The target was a DsrE family protein from Fusobacterium, or possibly one domain of it. The site comprised two stretches of helix and loop, faced by the first and third helices of a 93-residue minibinder. All structures and binding effects were predicted computationally, and none was measured.

Target sequence: MNKILNVLLHIDEEEKWAITCKNAGSLLKMAEIGNYTINIEIVANGQAVKSLAAGSINILKVKEALEELNQKGVYIYCCSNSLSALGIDPALVFSFVKAVPSGIFHIALRQKDGFSYIKP

Starting binder sequence: PSEKERKEARKRELEGQIYGYLGLIFIVAAALRLVWDSLDAKKNGSDDPAVMAFSKKYSEAELKAMEAALVAAKDFLFDKIIPLEKQIDKLEQ

The two are predicted to dock like this:
Amino acid sequence: MNKILNVLLHIDEEEKWAITCKNAGSLLKMAEIGNYTINIEIVANGQAVKSLAAGSINILKVKEALEELNQKGVYIYCCSNSLSALGIDPALVFSFVKAVPSGIFHIALRQKDGFSYIKP
Amino acid sequence: PSEKERKEARKRELEGQIYGYLGLIFIVAAALRLVWDSLDAKKNGSDDPAVMAFSKKYSEAELKAMEAALVAAKDFLFDKIIPLEKQIDKLEQ
């Protein structure tokens, strides 16, 4: 009965947010159709973390899309090392985004736990 | 005034309101950073005397209540900016 699908979407470029959010939405829809229990995590590192904080171009369009996904159970993580490298105060990051010390390490642990890795 | 001049004046007015809310967000973020640093200092200490003083002055429970209030304030301020940005987008089409 319970078909379980664990998916990690990795984004490291700001211009990929639109397609990443679209992919997450498609996975949620297809899991519903196929009667899967799905767990989706989006992990941002590199330049992609800029879109998760105040002061970036199109910040509120990304915020609205990600907030909607989060309300549907998608977890959004950002790499603290990337924030530090770019001089971004973590306090400016959206409240529904969870910081992890190292995005790459988080990704490695999730793959070890059986998450399917997708980079859009 | 031309239609272009009217749209530019409206855009500047909306941007001024957005800048006001962004300024408040930056103030809230600075306070939230102090609260986070103060919570961390209870475990790990801090080289910053202001952080150590704040950490000693308030309990963990008080700092967590401050954190929740500041997060709510930040979310509220973002919600004020959203319709203003949408109005600017509509002007630029």

On the target, the site lay within Ala54 to Glu67 and Asp89 to Ser95. Every substitution was made in the binder, and each variant was built on the best design so far and compared with it.

The first variant carried Phe26Leu, in helix 1, where the phenylalanine packed against target Leu92. Compared with the starting design, it showed a loss of predicted affinity and was dropped. Leucine still reached Leu92, so the contacts did not explain the loss, although its smaller surface may have mattered in this starting interface.

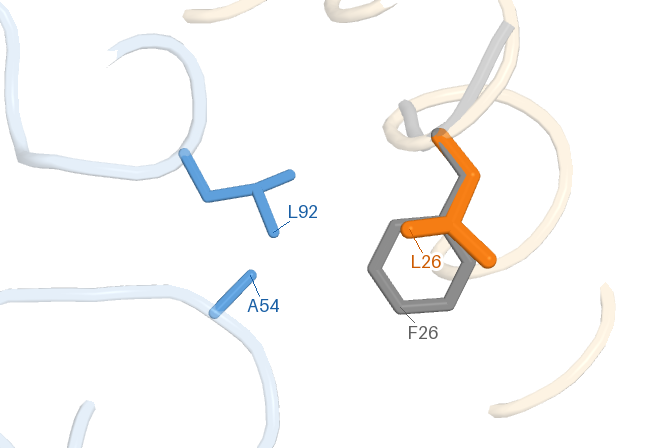
Phe26Leu near target Ala54 and Leu92, with the old side chain in gray, the new one in orange and target residues in blue. Here and below, any dashes link polar atoms that lie close in one sampled model; the text follows the consensus of the predictions, so the two can differ.

Phe78Glu replaced a helix 3 ring that lay against target Ala54, Leu60, Lys63 and Phe94. Predicted binding was far stronger, and this became the best design so far. Glutamate kept the packing on Leu60, Lys63 and Phe94 and added a salt bridge to Lys63, a likely source of the gain. Elsewhere, binder Ile25 reached target Ala54 and binder Phe26 reached Gly55, while binder Lys74 lost its hydrogen bond to the Ala91 backbone.

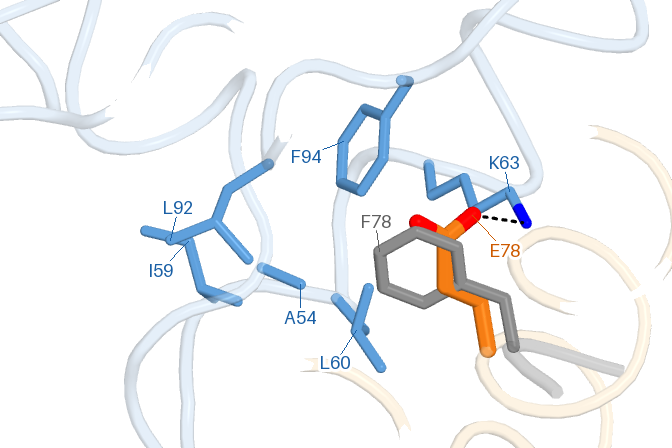
Phe78Glu with target Ala54, Ile59, Leu60, Lys63, Leu92 and Phe94.

The next variant combined Leu22Tyr, Glu78Ala and Glu85Phe. Leu22 touched target Ser56, Glu78 paired with Lys63, and Glu85 lay along Ile57, Asn58 and Leu60 while hydrogen bonding to the Lys61 backbone. Following these substitutions, the complex showed severely impaired predicted binding, and they were discarded. No reliable pose emerged. Alanine could not form the salt bridge, but either new ring might also have crowded the interface.

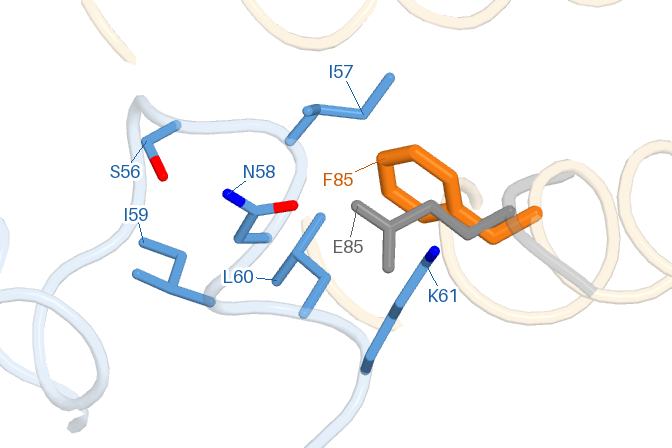
Glu85Phe beside target residues Ser56 to Lys61.

Leu32Glu altered a helix 1 residue that rested on target Ala91. Binding was expected to fall sharply, and leucine was retained. Glutamate only grazed Ala91, and binder Lys74 exchanged its backbone hydrogen bond to Val93 for one to Ala91. A carboxylate was probably a poor replacement for hydrophobic cover over the alanine's methyl group.

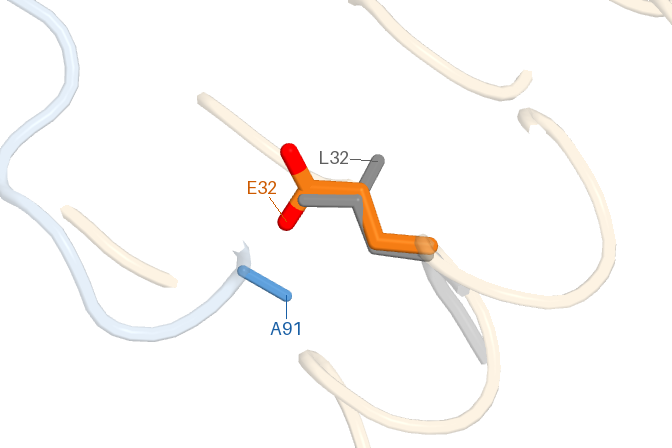
Leu32Glu and target Ala91.

Leu22Phe, Leu32Glu and Glu85Gln were then combined, at positions touching target Ser56, Ala91 and the Ile57 to Lys61 stretch, respectively. The modelled interaction was much weaker than that of the best design so far, and the variant was rejected. It had no dependable placement on the target. Leu32Glu alone had been very costly, so little could be inferred about the other two.

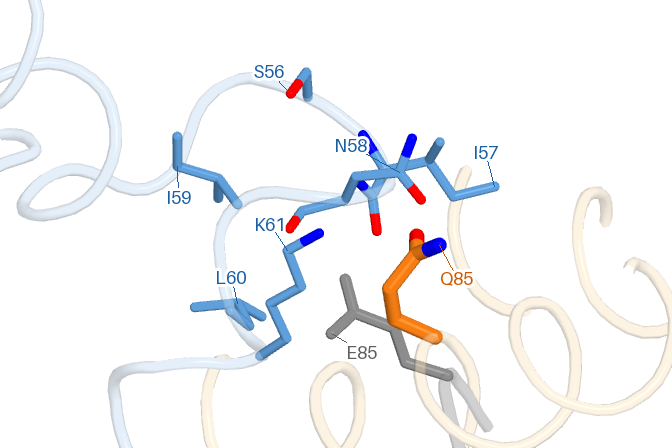
Glu85Gln beside target Ser56 to Lys61, with the variant superimposed on the earlier design's pose.

Another variant carried Leu34Phe, Glu78Met and Glu85Asn. Leu34 had no stable target contact, Glu78 paired with Lys63, and Glu85 lay along Ile57 to Lys61. By prediction, it bound about equally well, and it was not adopted. Methionine kept the packing without the salt bridge, asparagine scarcely reached the target, and Phe34 stayed off the interface. Binder Lys74 regained its bond to the Ala91 backbone, while Ile25 left target Ala54. The salt bridge was apparently dispensable in this combination, though the effects could have offset one another.

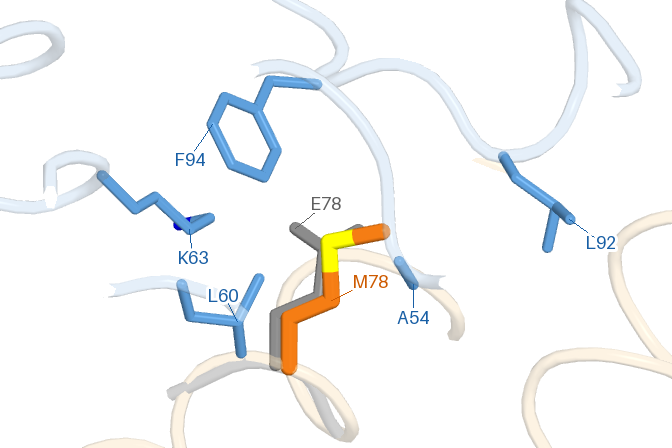
Glu78Met with target Ala54, Leu60, Lys63, Leu92 and Phe94.

Glu15Ile changed a helix 1 residue that packed against target Ile57. The variant showed essentially no change in predicted affinity and was set aside. Isoleucine made the same contact, suggesting that extra hydrophobicity offered little here.

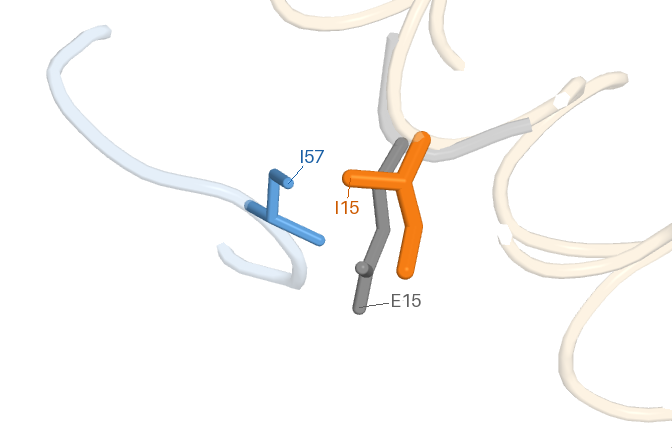
Glu15Ile and target Ile57.

Glu85Arg reversed the charge of the residue lying on target Ile57, Asn58 and Leu60 and bonded to the Lys61 backbone. Computed binding was roughly equivalent, so glutamate stayed. Arginine hydrogen bonded to Asn58 and packed on Lys61, and binder Glu78 gained contact with target Ala54. One set of contacts seemed to have been traded for another of similar value.

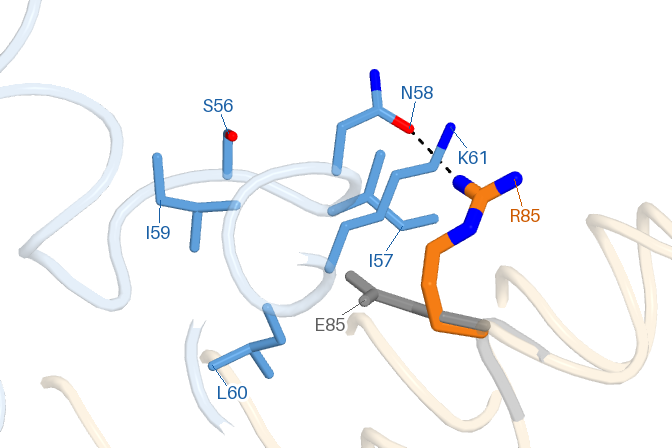
Glu85Arg beside target residues Ser56 to Lys61.

Lys86Tyr replaced the helix 3 lysine that formed a salt bridge with target Glu64. Predicted binding was largely unchanged, and the substitution was not kept. Tyrosine hydrogen bonded to Glu64 and leaned on Lys61, which may have compensated for the lost charge pair.

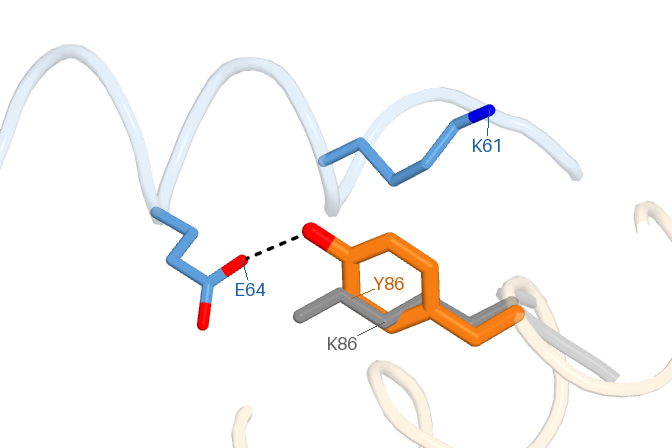
Lys86Tyr with target Lys61 and Glu64.

Ile18Gly, Ile25Met and Ile82Tyr together replaced isoleucines that touched target Ile57, Ala54 and Leu60, respectively. Binding was expected to drop steeply, and all three isoleucines were retained. The variant could not be positioned with confidence. Glycine removes packing surface and tends to destabilize helices, while tyrosine adds bulk, but the individual effects were not separable.

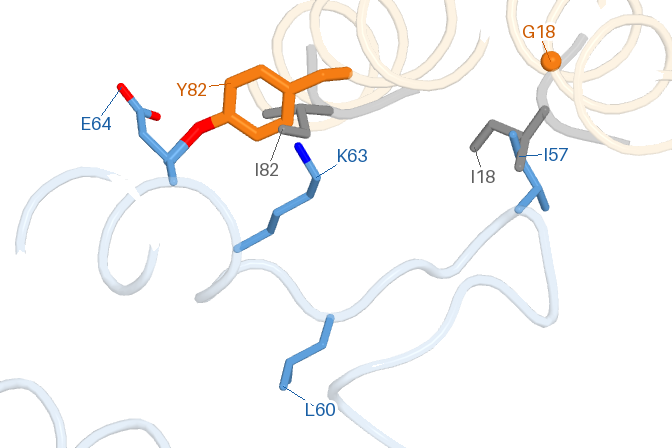
Ile82Tyr and Ile18Gly with target Ile57, Leu60, Lys63 and Glu64.

Phe26Leu was tested again, now in the Glu78 background, where the ring touched both target Gly55 and Leu92. The modelled interaction approximately matched that of the best design so far, which kept its place. Leucine held Leu92 but lost Gly55. The cost of the smaller side chain thus appeared to depend on the rest of the interface.

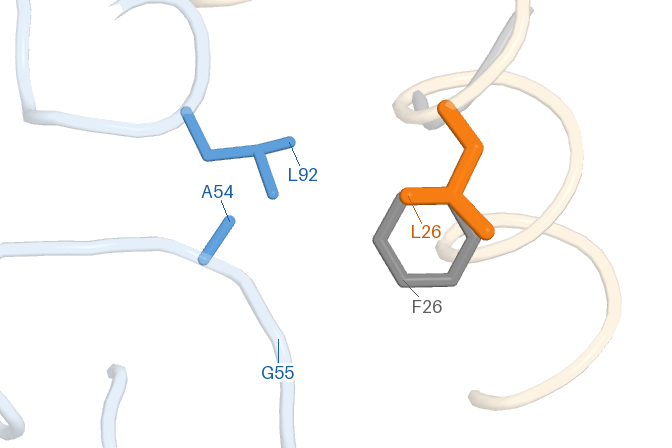
Phe26Leu with target Ala54, Gly55 and Leu92.

Trp36Arg, Phe54Met and Glu85Gln were introduced together. Trp36 packed on target Pro90 and Ala91, binder Phe54 in helix 2 had no persistent target contact, and Glu85 lay along Ile57 to Lys61. This variant was predicted to bind better and became the best design so far. Glutamine hydrogen bonded to the Ile57 backbone and packed on Leu60, arginine only brushed Pro90 and Ala91, and methionine stayed off the interface. Binder Ile25 lost contact with target Ala54. Unlike a carboxylate, an amide can donate a hydrogen bond to a backbone carbonyl, which may have helped, but no substitution could be credited individually.

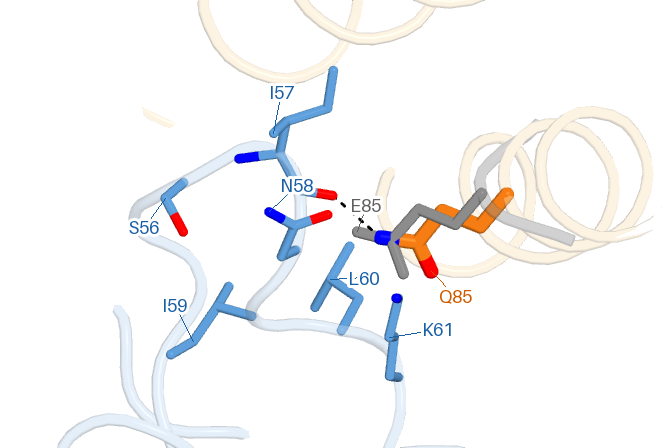
Glu85Gln beside target residues Ser56 to Lys61.

Glu78Met was then made alone, replacing the glutamate that packed on target Phe94 and Lys63 and paired with the latter's charge. The variant showed a large loss of predicted affinity and was discarded. Methionine preserved both packing contacts but not the salt bridge, and binder Lys74 gained a bond to the Ala91 backbone. The charge pair probably mattered greatly in this background. The contacts did not reveal why methionine had been tolerated alongside Leu34Phe and Glu85Asn.

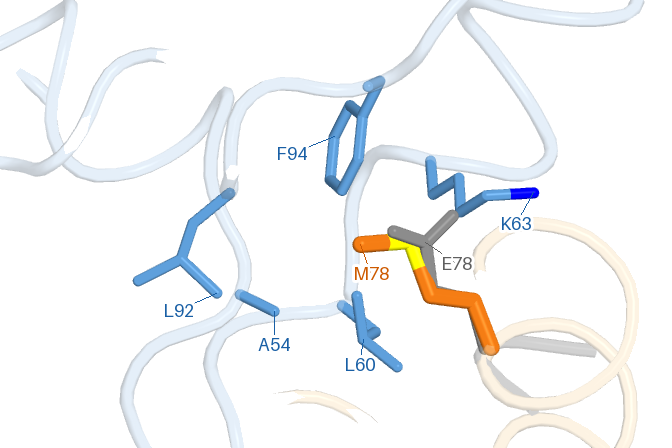
Glu78Met with target Ala54, Leu60, Lys63, Leu92 and Phe94.

Glu15Asp shortened the side chain resting on target Ile57. Predicted binding was about equivalent, and glutamate was kept. Aspartate hardly reached Ile57, which, together with the isoleucine result, suggested that this contact contributed little.

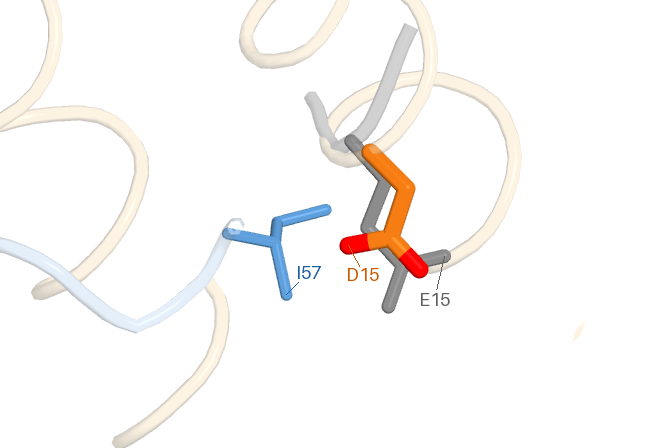
Glu15Asp and target Ile57.

Ala29Asp changed a small helix 1 residue seated against target Ala91 and Leu92. Following this substitution, modelled binding was greatly impaired, and alanine was retained. No trustworthy pose was obtained. A larger, charged group probably could not be accommodated against these nonpolar side chains.

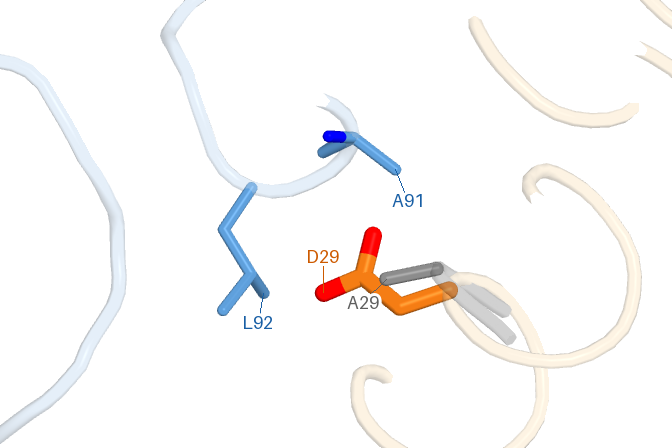
Ala29Asp near target Ala91 and Leu92, with the variant superimposed on the earlier design's pose.

Ile18Val, Arg33His and Lys74Glu were combined in a further variant. Ile18 touched target Ile57, Arg33 formed a salt bridge with Asp89, and Lys74 packed on Leu92 and hydrogen bonded to the backbone of Leu92 and Val93. Binding was expected to fall substantially, and the variant was dropped. Its position on the target was uncertain. Glutamate cannot replace lysine as a donor to backbone carbonyls, and histidine is shorter than arginine and mostly neutral, but no single cause was isolated.

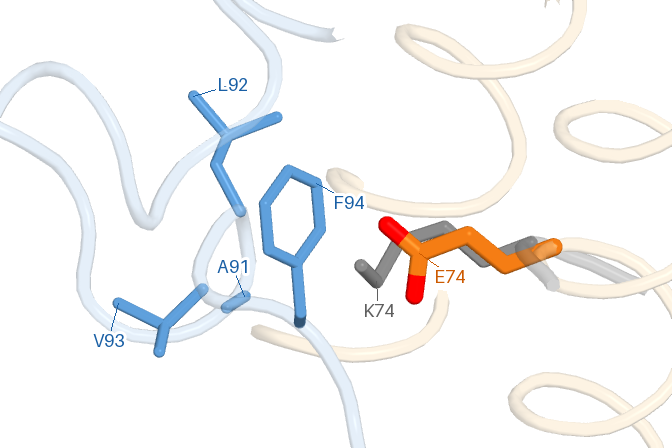
Lys74Glu near target Ala91 to Phe94, with the variant superimposed on the earlier design's pose.

The best design overall carried Trp36Arg, Phe54Met, Phe78Glu and Glu85Gln. It had a confidently modelled interface and was predicted to bind far better than the starting design.

Final binder sequence: PSEKERKEARKRELEGQIYGYLGLIFIVAAALRLVRDSLDAKKNGSDDPAVMAMSKKYSEAELKAMEAALVAAKDFLEDKIIPLQKQIDKLEQ

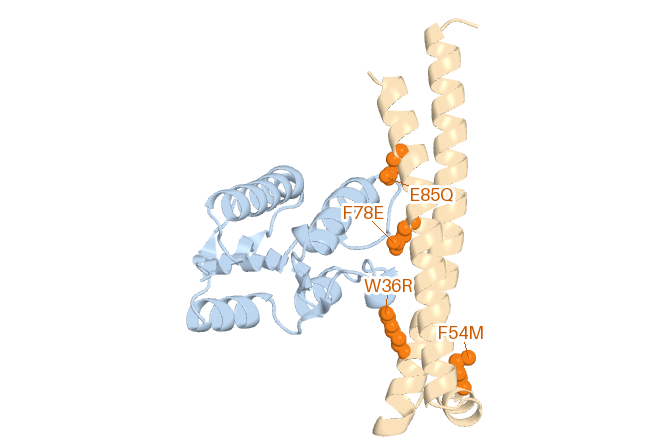
The final complex, with the target in pale blue, the binder in pale orange and side chains that differ from the start as orange spheres.

Taken together, the predictions favored nonpolar cover for target Ala91 and Leu92, supplied by a small residue at binder position 29 and leucine at 32. They also favored glutamate at 78, pairing with target Lys63 while packing on Phe94. These preferences rested on single substitutions. Glutamine at 85, bonded to the target Ile57 backbone, was favored only as part of a combination. Binder positions 15 and 86 tolerated the alternatives tried, and phenylalanine was the safer choice at 26.

The favored design also kept hydrophobic Ile18 against target Ile57 and Ile81 against Leu60. Its polar contacts included binder Arg33 with Asp89, Lys74 with the Leu92 and Val93 backbone, Asp75 with Ser95, and Asp79 with Lys63, although Asp79 also lay near the like charge of target Glu67. None of these was tested alone. The predictions argued most clearly against acidic side chains at binder positions 29 and 32 and, in the final design, against giving up the negative charge facing target Lys63.